# Side-chain changes in a nanobody against an IrrE N-terminal-like domain-containing protein

The target is an IrrE N-terminal-like domain-containing protein from Ruminococcus.

Target sequence: MSYISELVQSITAKYGTSSPFEICEAAGVMLMTEPLGSLKGLFTFVADSPVIILSPQTEREDRLLTCAHELGHFFLHSDIARENCLKEFEIFNMKDKVEYEANVFAAHLLIDEDEMMGYLREGSDVYETAMRLRVDPILLNLKLTELNSMGYRFDTGWTGTRLFV

Starting nanobody, numbered sequentially along the chain: DVQLVESGGGVVQPGGSLRLSCVASGYTGGFRLAGWYRQAPGKEREKVAHISSSGVTDYADSAKGRFTISRDESKNTVYLQMNSLRPEDTAAYYCRATFRGSYDAYWGQGTLVTVSS

Modelled complex:
Amino acid sequence: MSYISELVQSITAKYGTSSPFEICEAAGVMLMTEPLGSLKGLFTFVADSPVIILSPQTEREDRLLTCAHELGHFFLHSDIARENCLKEFEIFNMKDKVEYEANVFAAHLLIDEDEMMGYLREGSDVYETAMRLRVDPILLNLKLTELNSMGYRFDTGWTGTRLFV
Amino acid sequence: DVQLVESGGGVVQPGGSLRLSCVASGYTGGFRLAGWYRQAPGKEREKVAHISSSGVTDYADSAKGRFTISRDESKNTVYLQMNSLRPEDTAAYYCRATFRGSYDAYWGQGTLVTVSS
């Protein structure tokens, strides 16, 4: 089990919820809606206060995913965001790793493993399971891929598609 | 209709023990996250303990080491075992839960715990 999965479990137990919006409120992360051009969301600090900004054009399901992704940055990458650390800029692939970790965080937060396993045992394929869970099938495939790295044998069909630009 | 019904409250002397129960009905998916909160007169409601569907627990500092949250999924029930009770534990205790398939949270009506000599 990855350390991100363990972190998500501790966060949901601490706050008593898996809703990204409720976690923002409980953790003191200000949630705002502002135009962001082509971006769906952004995590930053304003005067040392953590802020997540969502685009007003993001649909409800995308708002959940986007908020969960930005919460991943809050919990995993706040040191980088707070320091505005240009020293880390020189490391090739750092952005890709940081975004991947935020997507893995979102996958663990938004997908209940027991519910997912229940649908898979009933014979639902990945797309049907994602529909029943009300999540993007790409996000579900990411969670299954992470579980495979821990010794599970799911057929993922992973293509390397990114959830965020 | 989802309902959470607490029981097991009462009056107990300092140092005593109580076991609270919260029984869920009207939902078939089982607990996703469950917990206990309390509200003393004149104070804000505060977390006591949470338990996840995987059994991960989290306790408020005031409860740690004295209280134990547990669940019995076959009975749709969440328990709070309270030991070494103190007068400052006097409060209405509320069950809160979310269930698989939804982000909605539900609250019970509360059960009163009074710790007094």
């Amino acid at each position: 089990m990855s350390y991100i999965s363990e972190l998500v479990q501790s966060i949901t137990a601490k706050y008593g919820t898996s809703s990204p919006f409720e976690i923002c409120e409980a953790a003191g992360v200000m949630l705002m809606t502002e135009p962001l051009g082509s971006l769906k969301g952004l995590f930053t600090f304003v005067a040392d206060s953590p802020v997540i900004i969502l685009s007003p054009q993001t649909e409800r399901e995308d708002r959940l995913l986007t908020c969960a992704h930005e919460l991943g940055h809050f919990f995993l990458h706040s040191d980088i965001a707070r320091e505005n650390c240009l020293k880390e800029f020189e490391i090739f692939n750092m952005k890709d790793k940081v975004e991947y970790e935020a997507n893995v965080f979102a996958a663990h937060l938004l997908i209940d493993e027991d519910e997912m396993m229940g649908y898979l045992r009933e014979g639902s394929d990945v797309y049907e399971t994602a529909m029943r869970l009300r999540v993007d099938p790409i996000l579900l495939n990411l969670k299954l891929t992470e579980l495979n790295s821990m010794g599970y044998r799911f057929d993922t069909g992973w293509t390397g598609t990114r959830l965020f630009v | 209709d989802v309902q959470l019904v607490e029981s097991g409250g009462g009056v107990v002397q300092p140092g005593g023990s109580l076991r609270l129960s919260c029984v869920a009905s009207g939902y078939t998916g089982g607990f996703r996250l469950a917990g206990w909160y309390r509200q003393a007169p004149g104070k804000e409601r505060e977390k006591v303990a949470h338990i996840s569907s995987s059994g991960v627990t989290d306790y408020a500092d005031s409860a740690k080491g004295r209280f134990t949250i547990s669940r019995d999924e076959s009975k749709n029930t969440v328990y709070l075992q309270m030991n070494s009770l103190r007068p400052e534990d006097t409060a209405a205790y509320y069950c809160r839960a979310t269930f698989r398939g939804s982000y909605d949270a539900y609250w019970g009506q509360g059960t009163l715990v009074t710790v007094s000599s």

All structures and outcomes here are computed predictions, and no binding was measured.

## D58E/Y103F

D58E/Y103F underperforms the starting design in silico by a wide margin. In the starting nanobody, D58 of CDR2 rests against target A13 and K14, while Y103 of CDR3 lies on target S18 and S19 and hydrogen-bonds to the backbone of L110. The mutant lengthens the acid and removes the tyrosine hydroxyl. It has no reliable predicted placement, and either change could be responsible.

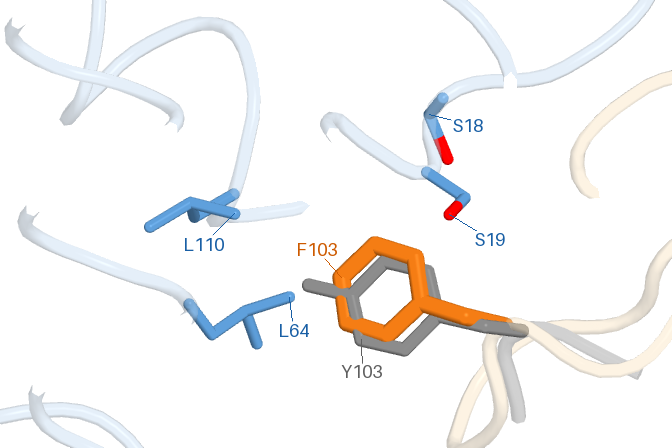
Y103F beside target S18, S19, L64 and L110, with the old side chain gray, the new one orange and target residues blue. These views use one predicted model apiece and draw its polar contacts as dashes; only those that persist from model to model count as bonds in the text.

## L33M/D58E

L33M/D58E also underperforms heavily in silico. L33, in CDR1, covers target T12, G16 and T17, where a helix gives way to a loop. Methionine and glutamate preserve the character of the residues they replace but add reach and flexibility, which may suit this close fit poorly. No dependable complex emerges.

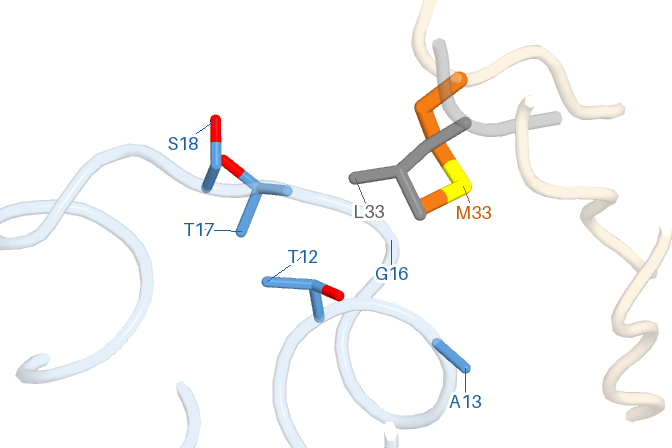
L33M with target T12, A13, G16, T17 and S18.

## R96H/G101R

In silico, R96H/G101R greatly underperforms the starting design. Both CDR3 positions originally make hydrogen bonds, R96 to the backbone of target G16 and G101 through its own backbone to target E115. Histidine probably cannot reach as far as arginine, and replacing glycine restricts the loop. An arginine near E115 might seem attractive, but the mutant cannot be placed with confidence.

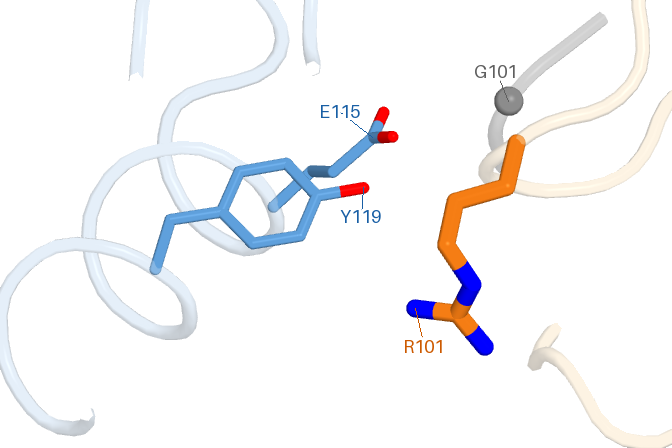
G101R laid onto the earlier design's pose, near target E115 and Y119.

## H50V

H50V alone underperforms sharply in silico. H50, in CDR2, hydrogen-bonds to the backbone of target A13, K14 and G16 and touches A13, Y15 and G16. The end of a helix exposes carbonyl groups that favor a donor, and valine offers none. That loss plausibly explains why the binding mode becomes uncertain.

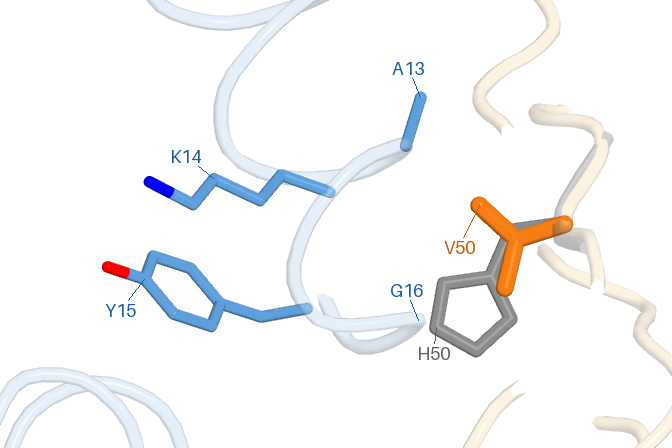
H50V laid onto the earlier design's pose, beside target A13, K14, Y15 and G16.

## Y103F

Y103F outperforms the starting design in silico and becomes the working design. The ring stays on target S18 and S19, gives up the hydrogen bond to the L110 backbone and gains contact with L64. A nonpolar ring tip next to leucine appears to be worth more than that bond. The result also implicates D58E, alone or in combination, in the first mutant's decline.

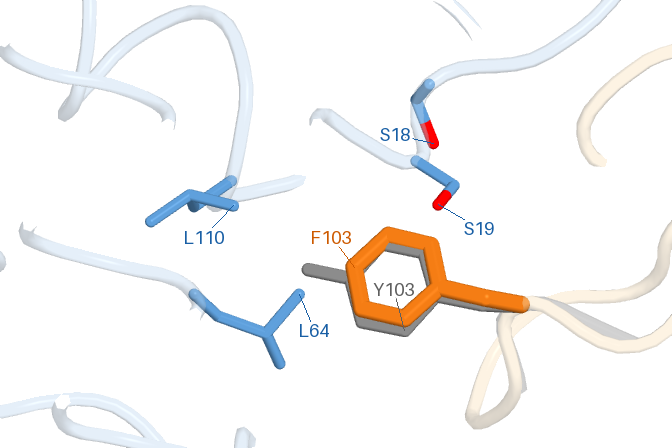
Y103F among target S18, S19, L64 and L110.

## R32H/L33A

R32H/L33A underperforms the working design substantially in silico. In CDR1, R32 hydrogen-bonds to target S18 and L33 covers target T12, G16 and T17. Shortening both could remove a polar anchor and the neighboring packing at once, although the unresolved pose leaves their shares unknown.

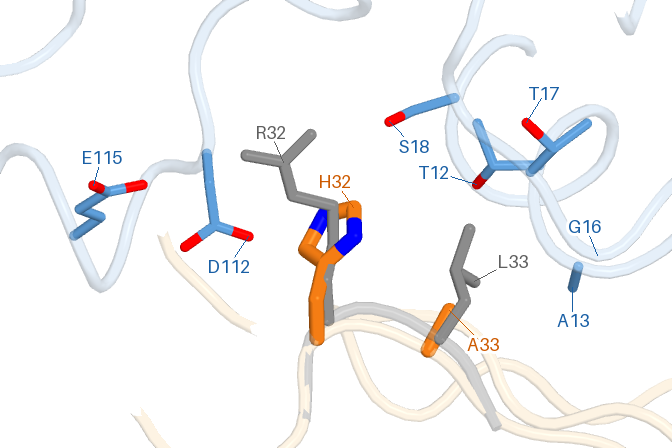
R32H/L33A laid onto the earlier design's pose, with target T12, A13, G16, T17, S18, D112 and E115.

## F103W

With F103W, the nanobody underperforms severely in silico. The phenyl ring fits against target S18, S19 and L64, whereas the tryptophan mutant finds no convincing arrangement. The larger indole is probably too bulky for this site.

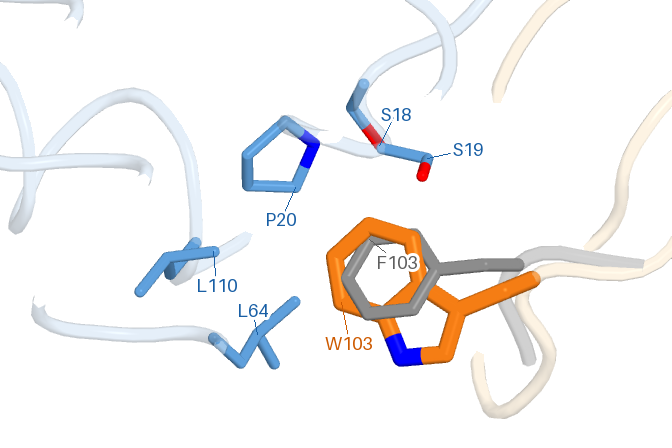
F103W with target S18, S19, P20, L64 and L110.

## H50R/S53K

H50R/S53K underperforms by a large margin in silico. S53, in CDR2, only grazes target D112 and D114, so a lysine there could in principle pair with them, but no trustworthy pose forms. Arginine can donate hydrogen bonds, yet it may be too long for the target backbone that H50 engages at A13, K14 and G16. Neither change is isolated.

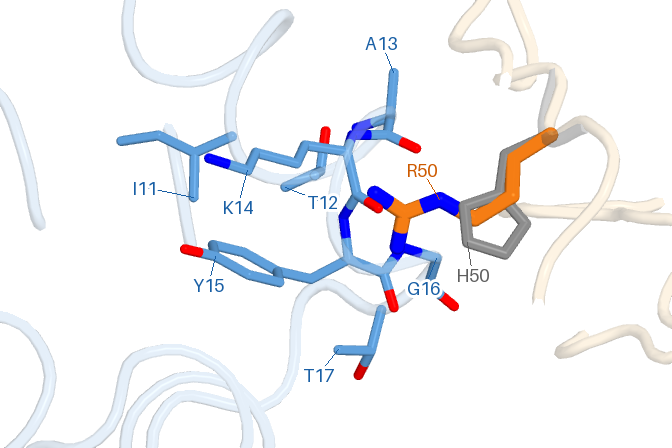
H50R laid onto the earlier design's pose, along target I11 through T17.

## S53N/D58E

Another large drop follows S53N/D58E, which underperforms in silico and has no well-defined pose. Position 53 has little contact to lose, while D58 lies directly against target A13 and K14. All three mutants containing D58E fare badly, suggesting that glutamate fits poorly here, though it is never tested alone.

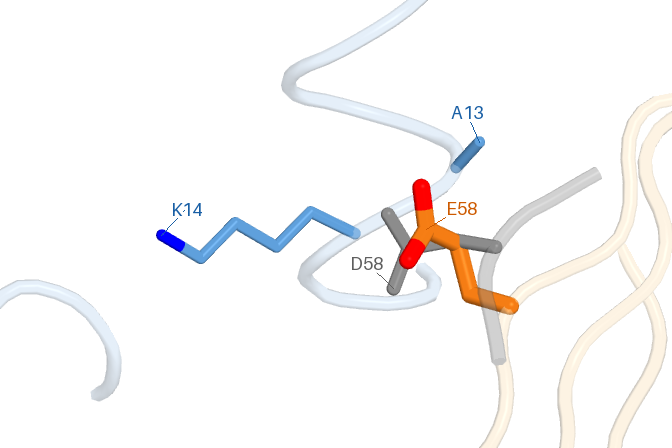
D58E next to target A13 and K14.

## L33I/H50A

L33I/H50A falls far behind, underperforming in silico with no credible docking. Isoleucine moves the branch point of the side chain facing target T12, G16 and T17. Alanine removes the H50 hydrogen bonds to the target helix end, which could be enough in itself, given the result with H50V.

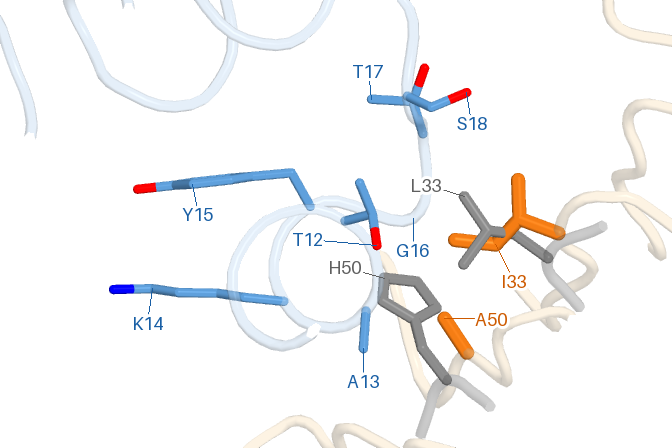
L33I/H50A along target T12 through S18.

## T57N/F103M

T57N/F103M performs about level with the working design in silico and is not kept. CDR2 position 57 merely brushes target A13 as either residue. M103 loses target S18 but retains S19 and L64, so a flexible hydrophobic chain seems able to stand in for the ring.

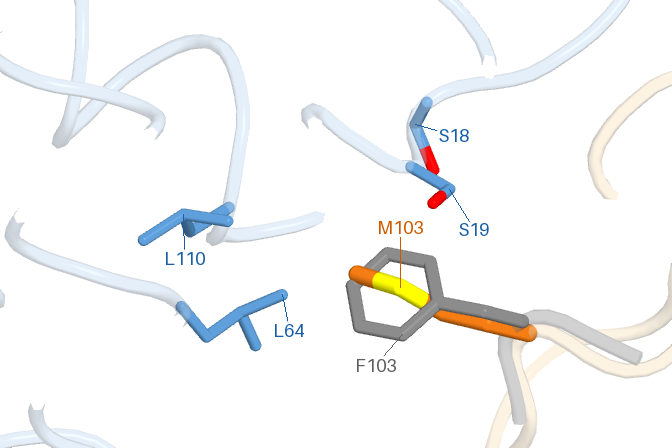
F103M with target S18, S19, L64 and L110.

## A34M/S52T

A34M/S52T outperforms in silico and joins Y103F in the working design. In CDR2, S52 makes no lasting contact, but T52 meets target A13, plausibly through its added methyl group. CDR1 position 34 has no consistent target contact before or after, so any effect is probably indirect. Meanwhile, L33 loses target T17, and H50 loses target Y15 and its bond to the K14 backbone. The gain cannot be assigned to either change alone.

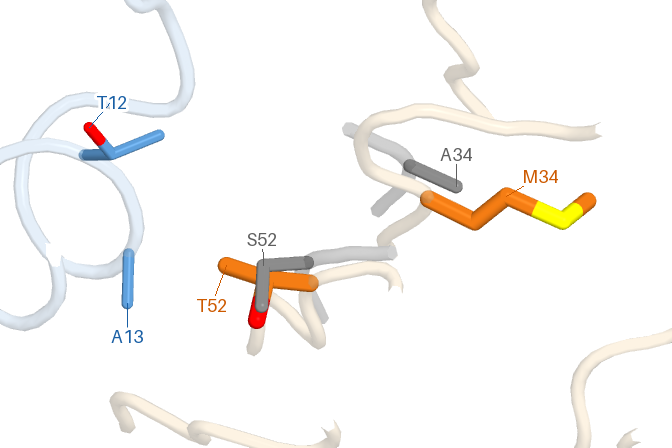
A34M/S52T with target T12 and A13.

## L33V

L33V underperforms the new working design drastically in silico. Leucine now touches target T12 and G16, and with valine the complex is no longer reliably predicted. The shorter side chain may leave a gap that its present neighbors cannot close.

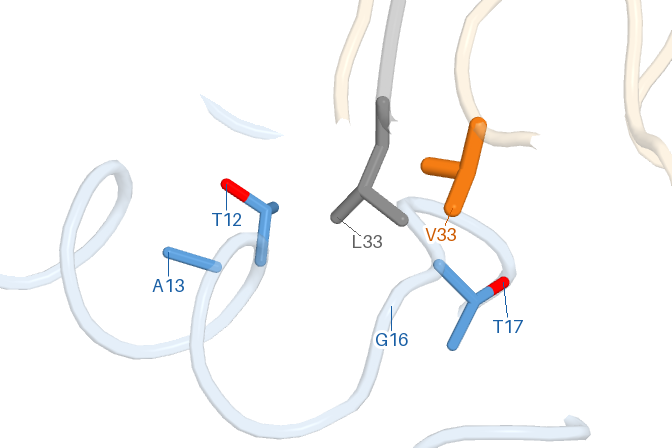
L33V facing target T12, A13, G16 and T17.

## L33V/H50N

L33V/H50N outperforms the working design in silico, and both changes are carried forward. V33 touches only target G16. N50 keeps the hydrogen bond to the backbone of target A13 and sits against that residue, giving up the histidine's contacts with G16. Elsewhere, T52 gains target T12 and V56 loses target A13.

Because L33V alone does so poorly in the same background, H50N accounts for the reversal, although its effect beside leucine is unknown. One interpretation is that two smaller residues settle together around the helix end while preserving a donor.

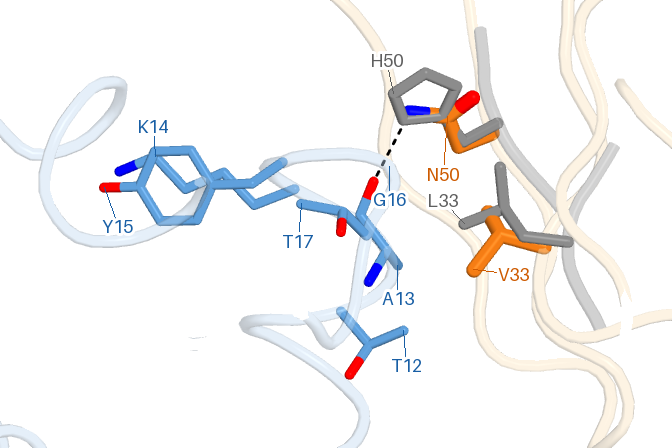
L33V/H50N along target T12 through T17.

## D58Y

D58Y roughly matches the working design in silico, so aspartate stays. Tyrosine lies against the same target residues, A13 and K14, and framework K47 gains a packing contact with K14. A negative charge is apparently unnecessary at position 58 in this background. Size alone is also an unlikely explanation for the D58E results, which the contacts leave unexplained.

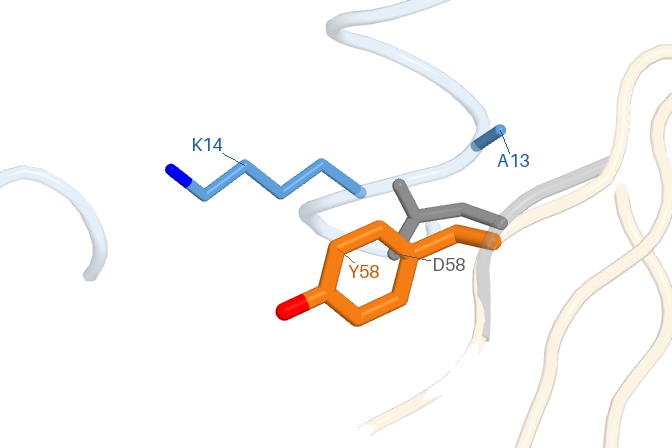
D58Y beside target A13 and K14.

## V33F/N50H

V33F/N50H underperforms strongly in silico despite making several new contacts. F33 spreads over target T12, G16 and T17, and H50 keeps the A13 backbone bond while touching target K14, Y15 and G16. In CDR3, G101 bonds to target E115 and F103 reaches target L110. However, CDR2 loses the contacts of T52 with target T12 and of S54 and V56 with target Q9. The two rings may lever CDR2 away from the helix.

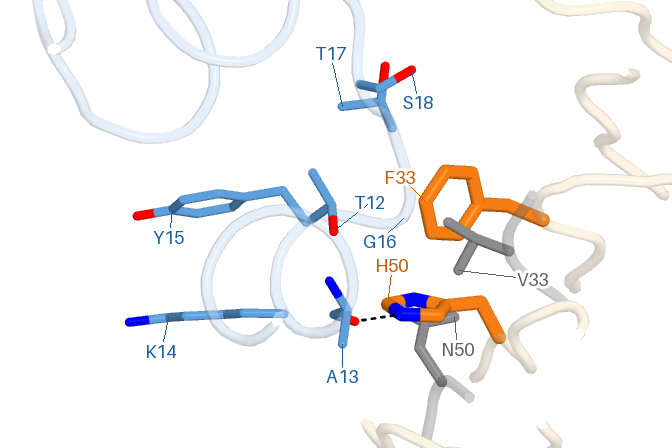
V33F/N50H along target T12 through S18.

## R100Y/F103L

In silico, R100Y/F103L underperforms the working design by a long way. R100, in CDR3, forms salt bridges with target D112 and D114 and also touches E115. Neutral tyrosine still meets D112 and E115 but cannot pair charges, and L103 keeps only target S19, losing S18 and L64. R32 gains contact with target S18 and bonds to the H108 and L109 backbone, which evidently does not compensate.

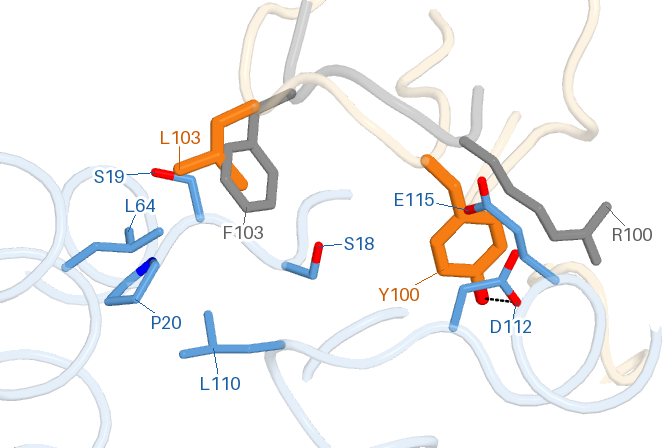
R100Y/F103L with target S18, S19, P20, L64, L110, D112 and E115.

## R100Y/F103M

R100Y/F103M likewise underperforms markedly in silico. Y100 touches only target D112, M103 leaves target S18, S19 and L64 for F21, and R32 bonds to the backbone of target L109. Since methionine was tolerated at position 103 in an earlier background, the lost salt bridges are the likelier cause.

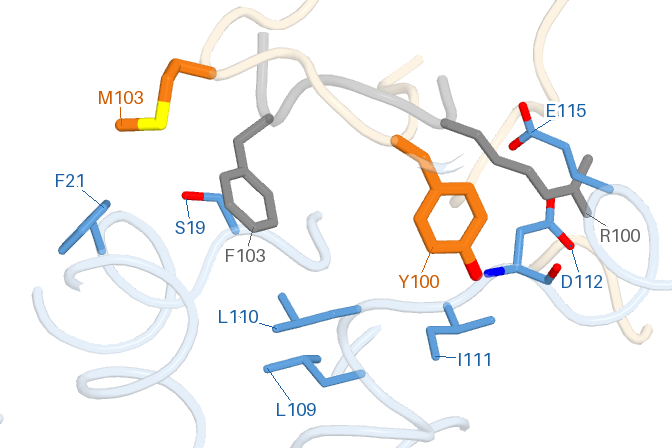
R100Y/F103M, with the old binder laid onto the new pose, near target S19, F21, L109, L110, I111, D112 and E115.

## Final design

The best design overall carries L33V/A34M/H50N/S52T/Y103F. It far outperforms the starting nanobody in silico, and its interface is predicted with moderate confidence.

Final sequence: DVQLVESGGGVVQPGGSLRLSCVASGYTGGFRVMGWYRQAPGKEREKVANITSSGVTDYADSAKGRFTISRDESKNTVYLQMNSLRPEDTAAYYCRATFRGSFDAYWGQGTLVTVSS

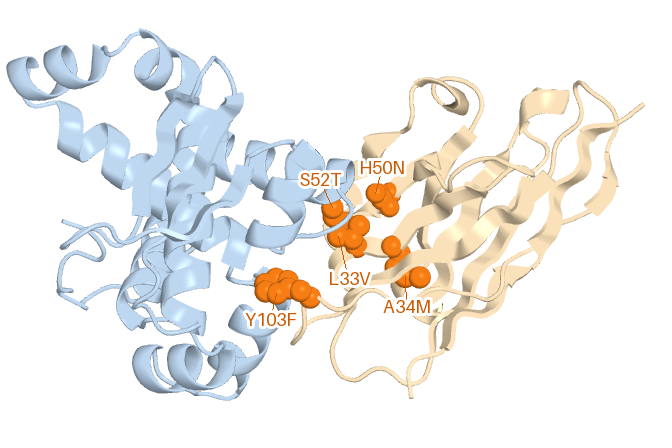
The final complex, with the target pale blue, the binder pale orange and the side chains that differ from the start as orange spheres.

## What the target wants from a binder

At the target helix ending near G16, the predictions favor a compact hydrogen-bond donor at binder position 50, best seen as N50 paired with V33. T52, introduced together with M34, lies against target T12 and A13 and joins S54 and V56 in holding target Q9. Binder K47, R96 and R32 supply hydrogen bonds to the target K14 backbone, G16 backbone and S18, respectively, though none is tested alone. Position 58 accepts aspartate or tyrosine.

In CDR3, the predictions favor arginine at position 100 against the acidic target residues D112 and D114. Position 103 suits a medium-sized hydrophobic side chain that reaches target L64, with phenylalanine preferred to tyrosine and methionine tolerated in one setting.

They disfavor tryptophan at 103, a nonpolar residue at 50, V33 beside H50 and rings at both 33 and 50. Tyrosine at 100 and glutamate at 58 also look unfavorable, although both appear only alongside other changes.